# Design review: a nanobody against the ribosomal silencing factor RsfS

The target is the bacterial ribosomal silencing factor RsfS.

Target sequence: MLKPVGIAKLVAKKAEDKKAQEIVILELKNLTFLTDYFVIVSGNSNVQVKAIANAIVEELKEKKVWLKHIEGYQEANWILLDCHEVIIHIFHKERREYYQIEELWGDAKKISY

Starting nanobody, numbered sequentially along the chain shown: EVQLLESGGGLVQPGGSLRLSCAASGRTSSILAMAWFRQAPGKERELVSEINWLGKAYYADSVKGRFTISRDNSKNTLYLQMNSLKPEDTAVYYCNAMILLGPSVEHYWGQGTLVTVSS

The structures and the outcomes below all come from computation; no affinity was measured.

## 1. Tyrosine in place of Leu32

The change was tyrosine in place of Leu32, in the binder's first variable loop (CDR1). With it in place, predicted binding fell, and the starting design stayed the current lead.

Leu32 had packed against the target's Trp78, Tyr99, Ile101 and Leu104, a largely nonpolar group. The model could not place the tyrosine variant reliably, so its new contacts cannot be read. A likely reason for the drop is that tyrosine is bulkier than leucine and brings a polar hydroxyl into a greasy setting.

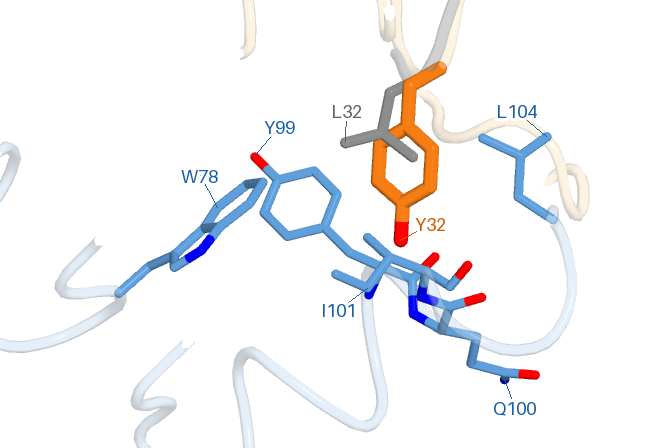
Tyrosine (orange) in place of the binder's Leu32 (gray), laid onto the earlier design's pose, with target residues including Trp78, Tyr99, Ile101 and Leu104 in blue. Throughout, dashed lines are the polar contacts of just the one model drawn; the text goes by what most predictions agree on, which may be fewer bonds.

## 2. Tyrosine in place of Asn52

This trial put tyrosine in place of Asn52, in the second loop (CDR2). When the change was introduced into the current lead, predicted binding to the target declined, and it was not kept.

The side chain of Asn52 had hydrogen-bonded to the backbone of the target's Tyr98 and packed against the same residue. With tyrosine there, no dependable placement emerged, so the replacement contacts are unknown. Size is the simplest inference: tyrosine is much larger than asparagine and may not have fitted beside Tyr98.

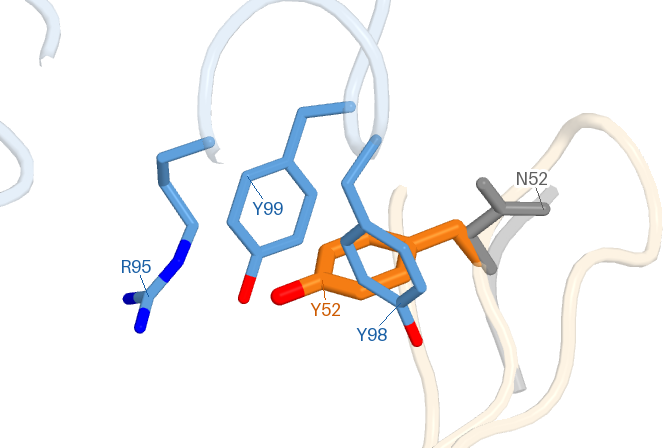
Tyrosine in place of the binder's Asn52, laid onto the earlier design's pose, near the target's Arg95, Tyr98 and Tyr99.

## 3. Tyrosine in place of Glu50, threonine in place of Pro103

Two changes came together: tyrosine in place of Glu50 in CDR2, and threonine in place of Pro103 in the third loop (CDR3). Once both were in the sequence, affinity was predicted to be lower, and neither was carried forward.

Glu50 had hydrogen-bonded to the target's Tyr98 and packed on it, while Pro103 had packed on Asp82. The model gave no trustworthy pose for the pair. Losing the negative charge at position 50 may have hurt, but this trial cannot divide the blame between the two changes.

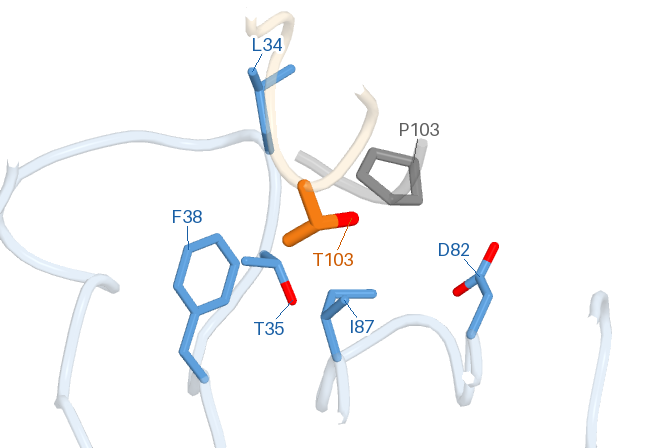
Threonine in place of the binder's Pro103, laid onto the earlier design's pose, near the target's Leu34, Thr35, Phe38, Asp82 and Ile87.

## 4. Serine in place of Asn52

Here serine took the place of Asn52, the CDR2 residue beside the target's Tyr98. The modeled complex suggested that this change, versus the current lead, tightened binding to the target, and serine was carried forward.

The hydrogen bond from Asn52 to the backbone of Tyr98 disappeared, yet the packing on Tyr98 remained. Elsewhere, the binder's Leu100 gained packing on the target's Trp78 and Ile101. The smaller serine may have let the two surfaces settle together better, with the added nonpolar packing outweighing the lost hydrogen bond.

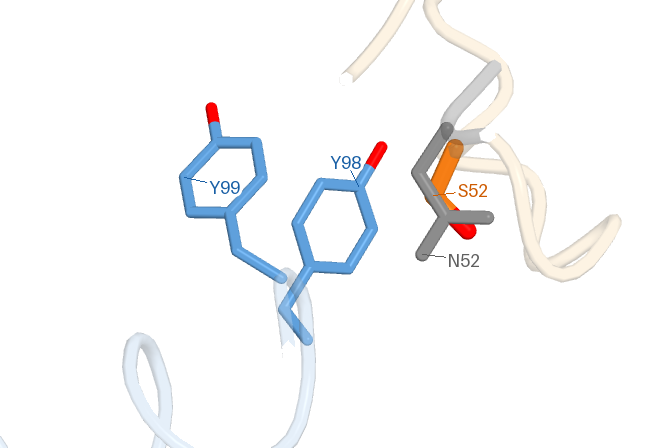
Serine in place of the binder's Asn52, beside the target's Tyr98 and Tyr99.

## 5. Asparagine in place of Trp53

The change was asparagine in place of Trp53, the next CDR2 residue along. With asparagine in place, predicted binding fell, so Trp53 stayed in the current lead.

Trp53 had done two jobs: its side chain hydrogen-bonded to the backbone of the target's Tyr99, and it packed on Glu103 and Leu104. The variant's pose was too uncertain to show what asparagine did instead. Asparagine is polar but small and not aromatic, so the likeliest loss is the packing surface of the ring.

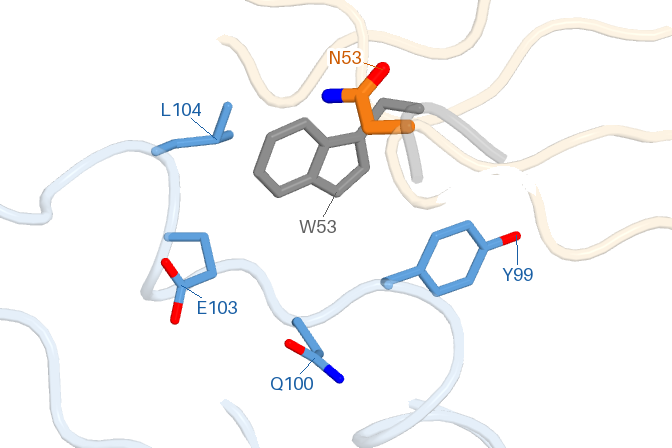
Asparagine in place of the binder's Trp53, near the target's Tyr99, Gln100, Glu103 and Leu104.

## 6. Threonine in place of Ser52

This trial put threonine in place of Ser52, the serine carried forward in CDR2. When it was introduced into the current lead, predicted binding to the target improved, and threonine was kept.

Ser52 had packed on the target's Tyr98 alone; Thr52 packed on both Tyr98 and Tyr99. The neighboring Glu50 also gained a hydrogen bond to Tyr99. Threonine is only slightly larger than serine, and its extra methyl group plausibly supplied the added contact with the second tyrosine.

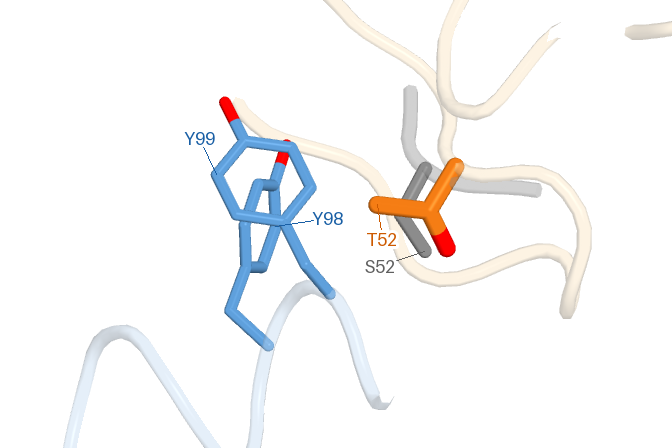
Threonine in place of the binder's Ser52, beside the target's Tyr98 and Tyr99.

## 7. Leucine in place of Ile31

Leucine replaced Ile31 in CDR1. Once it was in the sequence, affinity was predicted to be about unchanged, and the current lead kept isoleucine.

Ile31 had made no lasting contact with the target, and Leu31 managed only a fleeting one with Leu104. Small gains appeared elsewhere, with Glu50 packing on Tyr99 and the binder's Tyr58 on Tyr98, but they did not shift the overall prediction. The two side chains are similar in size and equally nonpolar, so a small effect at the rim of the interface is unsurprising.

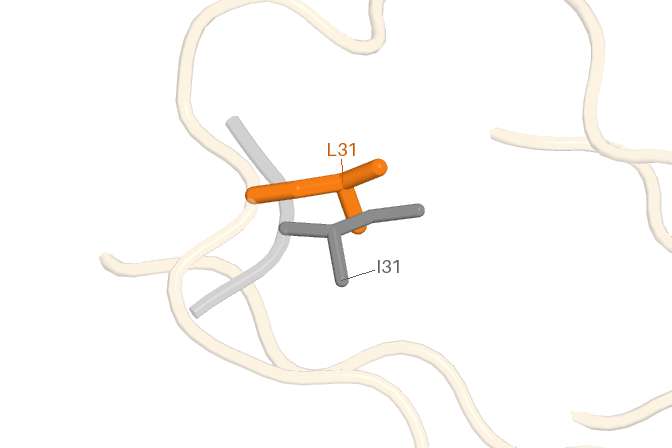
Leucine in place of the binder's Ile31, with no target residue close enough to be drawn.

## 8. Histidine in place of Trp53

The change was histidine in place of Trp53 in CDR2. The modeled complex suggested that histidine, versus the current lead, tightened binding to the target, and it was carried forward.

His53 kept the packing on the target's Glu103 and Leu104, and its side chain hydrogen-bonded to the backbone of both Tyr99 and Gln100, where Trp53 had reached only Tyr99. Leu54 gained packing on Glu103, and Leu100 on Trp105. There were losses too: Pro103 no longer packed on Asp82, and the backbone hydrogen bond from Val105 to Glu71 was gone. Histidine combines an aromatic ring with polar character in a smaller frame, which probably suits this spot.

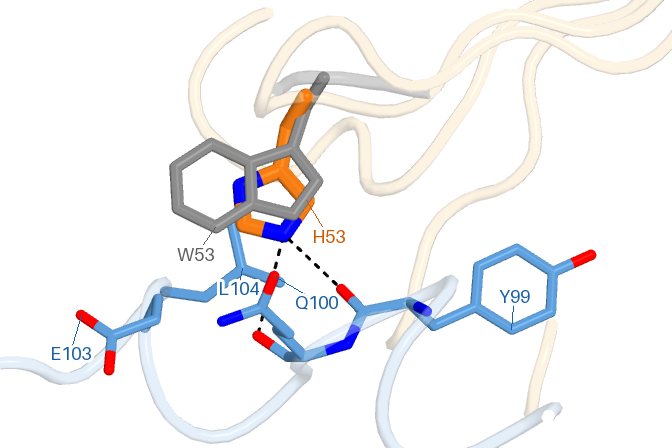
Histidine in place of the binder's Trp53, near the target's Tyr99, Gln100, Glu103 and Leu104.

## 9. Phenylalanine in place of Ile99

Phenylalanine replaced Ile99 in CDR3. With it in place, predicted binding stayed about level, and the current lead kept isoleucine.

Neither side chain held a lasting contact with the target. The one recorded difference was indirect: Leu100 lost its packing on Trp105. Swapping one nonpolar residue for another where the target is not directly engaged would be expected to matter little.

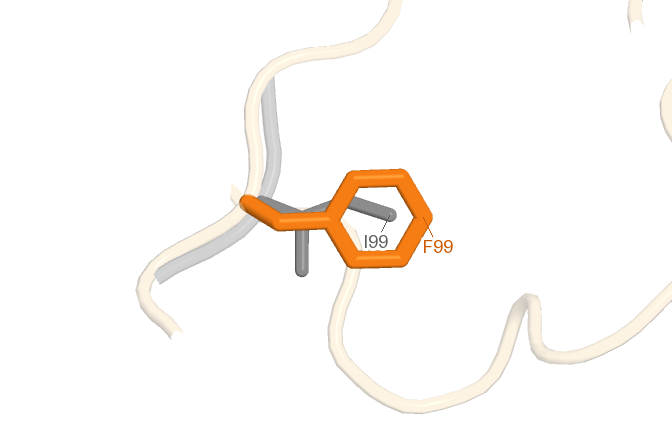
Phenylalanine in place of the binder's Ile99, with no target residue close enough to be drawn.

## 10. Four changes in CDR1 and CDR3

This trial combined leucine in place of Ile31, phenylalanine in place of Ile99, isoleucine in place of Gly102 and serine in place of Pro103. When all four were introduced into the current lead, predicted binding to the target improved, and all four were carried forward.

Position 31 still only brushed Leu104, and position 99 still had no lasting contact. The clearest local difference was at 102: glycine had made only passing contacts, whereas Ile102 packed on the target's Leu34, Thr35 and Trp105. Ser103 packed on Asp82, and the backbone of Val105 again hydrogen-bonded to Glu71. Leu100 gained Leu104 but lost Phe38 and Trp105. The nonpolar side chain at 102 may have helped, but no variant isolates it. The changes at 31 and 99 had each looked neutral alone, on earlier leads.

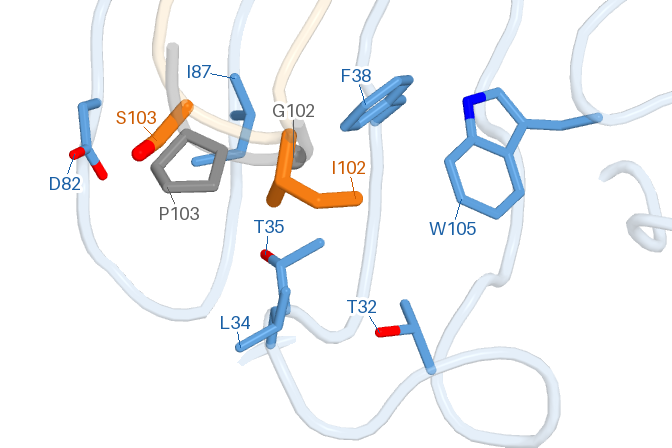
Isoleucine in place of the binder's Gly102 and serine in place of Pro103, near target residues including Leu34, Thr35, Phe38, Asp82 and Trp105.

## 11. Serine in place of Glu50

Serine replaced Glu50 in CDR2. Once it was in the sequence, affinity was predicted to be far lower, and Glu50 stayed.

Glu50 had hydrogen-bonded to the target's Tyr98 and Tyr99 and packed on both. Ser50 held no lasting contact, the binder's whole pose shifted, and Lys56 lost its packing on Tyr98. Serine is shorter and uncharged, so it probably could not replace what glutamate had offered the two tyrosines.

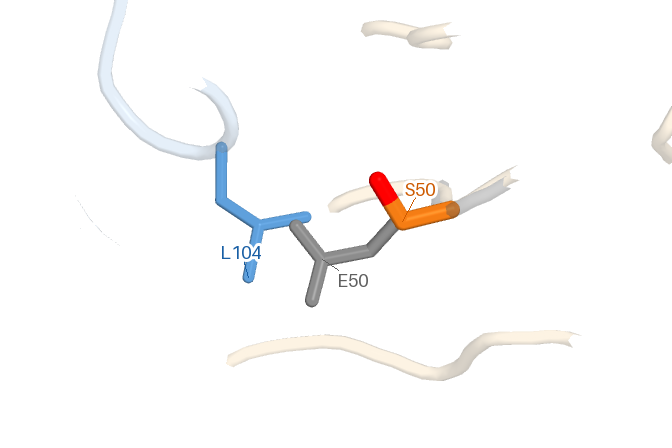
Serine in place of the binder's Glu50, with the old binder laid onto the new pose and the target's Leu104 drawn.

## 12. Aspartate in place of Leu100

The change was aspartate in place of Leu100 in CDR3. The modeled complex suggested that aspartate, versus the current lead, made little difference to binding to the target, and leucine was retained.

Leu100 had packed on the target's Trp78, His89, Ile101 and Leu104. Asp100 kept only Ile101 but hydrogen-bonded to Trp105. Ile102 gained Phe38, while Leu32 lost Tyr99, Ser103 lost Asp82, and the binder's Glu106 now sat close to the like-charged Glu71. The new hydrogen bond may have roughly offset the lost nonpolar packing.

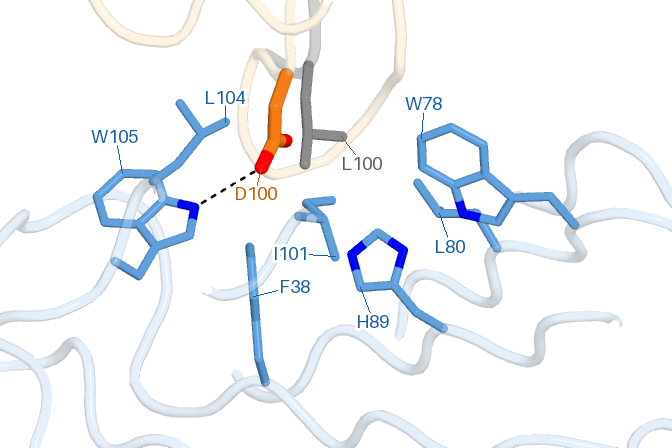
Aspartate in place of the binder's Leu100, near target residues including Trp78, His89, Ile101, Leu104 and Trp105.

## 13. Glycine in place of Ser30, isoleucine in place of Leu32

Two CDR1 changes came together: glycine in place of Ser30 and isoleucine in place of Leu32. With both in place, predicted binding rose, and both were carried forward.

Gly30 came only briefly near Leu104, where Ser30 had made no lasting contact. Ile32 kept the packing on the target's Trp78 and Tyr99 but gave up Ile101 and Leu104. Leu100 gained Phe38 and Trp105 and lost Leu104, while Ile102 lost Trp105. Isoleucine preserves the nonpolar character of position 32, but the mixed contacts do not clearly explain the gain or say which change produced it.

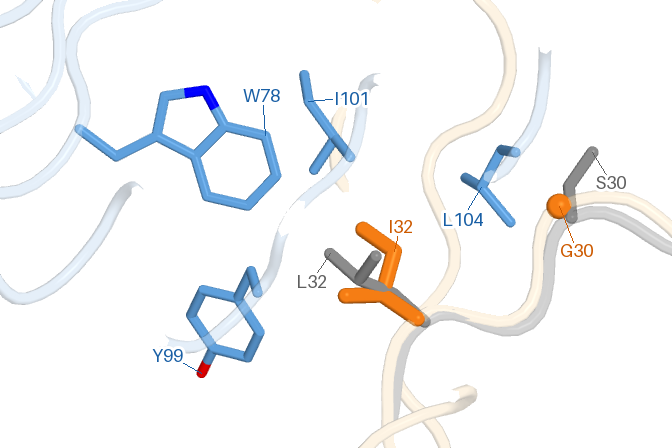
Glycine in place of the binder's Ser30 and isoleucine in place of Leu32, near the target's Trp78, Tyr99, Ile101 and Leu104.

## 14. Aspartate in place of Leu100, arginine in place of Leu101

This trial paired aspartate in place of Leu100 with arginine in place of Leu101, both in CDR3. When the pair was introduced into the current lead, predicted binding to the target improved, and both changes were carried forward.

Leu100 had packed on Phe38, Trp78, His89, Ile101 and Trp105; Asp100 exchanged all of that for a hydrogen bond to Trp105. Ile32 gained Ile101, Ile102 gained Phe38 and Trp105, and Ser103 lost Asp82. Position 101 had no lasting contact before or after. Nonpolar packing by neighboring residues may have compensated for the lost leucine. Aspartate alone had been neutral on an earlier lead, so the benefit could depend on arginine, on the newer CDR1, or on both.

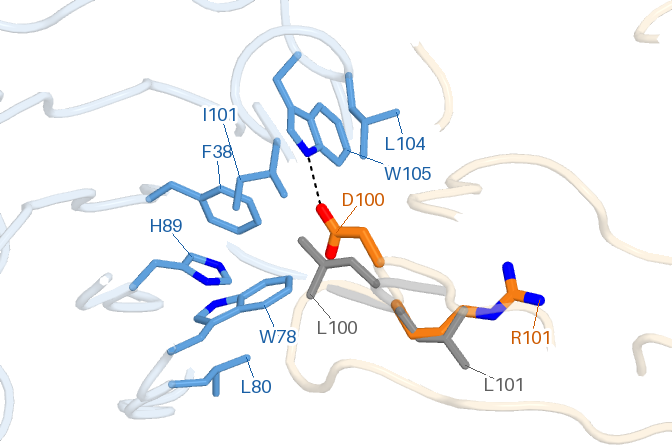
Aspartate in place of the binder's Leu100 and arginine in place of Leu101, near target residues including Phe38, Trp78, Ile101 and Trp105.

## 15. Alanine in place of Ser103

Alanine replaced Ser103 in CDR3. Once it was in the sequence, affinity was predicted to be about unchanged, and serine stayed.

Both side chains made only glancing contact with the target's His69, Glu71, Leu80, Asp82 and Ile87. Thr52, in CDR2, lost its packing on Tyr99. Serine and alanine are both small, which fits the near-neutral result.

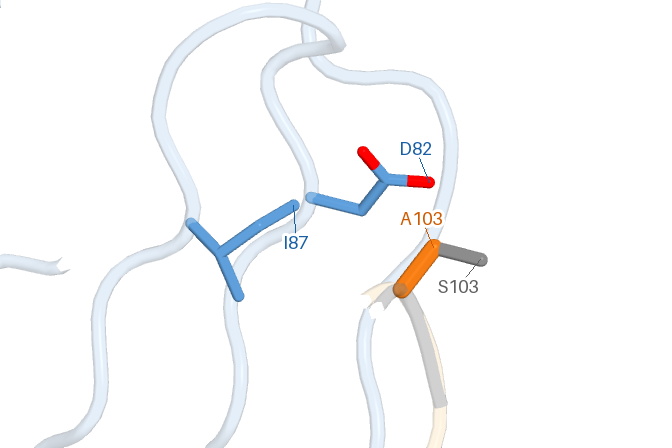
Alanine in place of the binder's Ser103, near the target's Asp82 and Ile87.

## 16. Arginine in place of Gly30

Arginine replaced Gly30 in CDR1. The modeled complex suggested that arginine, versus the current lead, did not appreciably change binding to the target, and glycine was retained.

Gly30 had only grazed Leu104, whereas the much longer arginine packed on Trp105. The contacts do not explain why this addition brought no predicted gain.

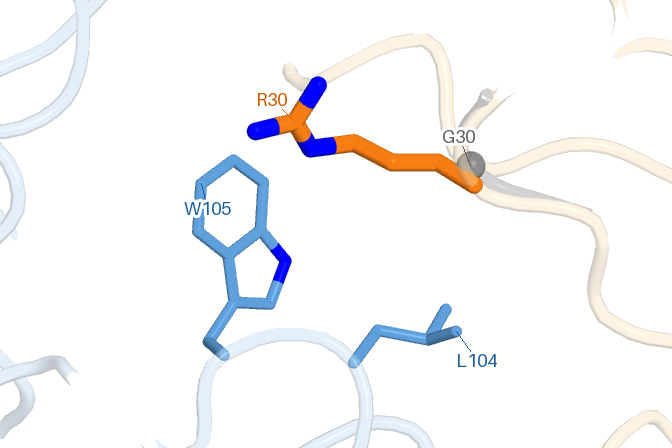
Arginine in place of the binder's Gly30, near the target's Leu104 and Trp105.

## The overall best

The best design was the one reached in trial 14, predicted to bind far better than the starting nanobody.

Final sequence: EVQLLESGGGLVQPGGSLRLSCAASGRTSGLIAMAWFRQAPGKERELVSEITHLGKAYYADSVKGRFTISRDNSKNTLYLQMNSLKPEDTAVYYCNAMFDRISSVEHYWGQGTLVTVSS

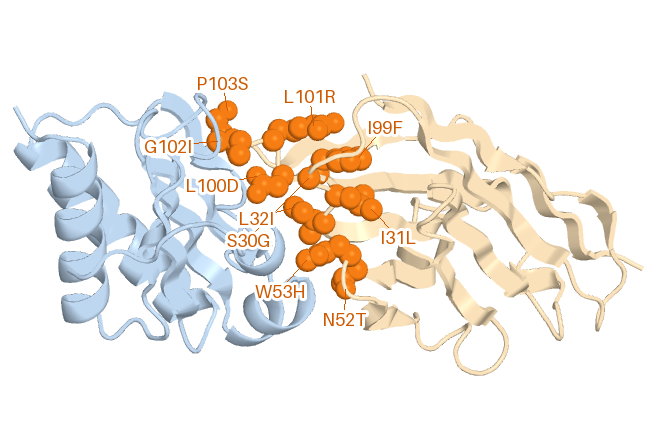
The whole final complex, with the target in pale blue, the binder in pale orange, and side chains that differ from the start shown as orange spheres.

## What RsfS wants from a binder

The predictions favor a CDR2 built around the target's Tyr98 and Tyr99. Position 50 wants glutamate, which hydrogen-bonds to both tyrosines: serine was far worse, and tyrosine also lost, though alongside another change. Position 52 wants something small, with threonine ahead of serine and serine ahead of asparagine; bulky tyrosine is best avoided. Position 53 favors an aromatic side chain that can also hydrogen-bond to the target's backbone, with histidine ahead of tryptophan and asparagine worse than tryptophan.

In CDR1, position 32 should stay nonpolar. Tyrosine was worse, while isoleucine came in with a gain shared with glycine at 30. Positions 30 and 31 look tolerant, at least for the changes tried alone.

In CDR3, isoleucine at 102 packs on Leu34, Thr35, Phe38 and Trp105, making a nonpolar residue there a sensible choice, although its benefit was never isolated. Position 100 accepts aspartate, which hydrogen-bonds to Trp105, but the predicted gain appeared only with arginine at 101 and after the CDR1 changes. Position 99 seems to matter little, and 103 accepts serine or alanine about equally.

Several unchanged residues also support the final model: Lys56 hydrogen-bonds to Gln100 and the backbone of Glu97, Met98 packs on Trp78 and Tyr99, and the backbone of Val105 hydrogen-bonds to Glu71. No substitutions were tried at these positions, so keeping them is the cautious choice, not a demonstrated need.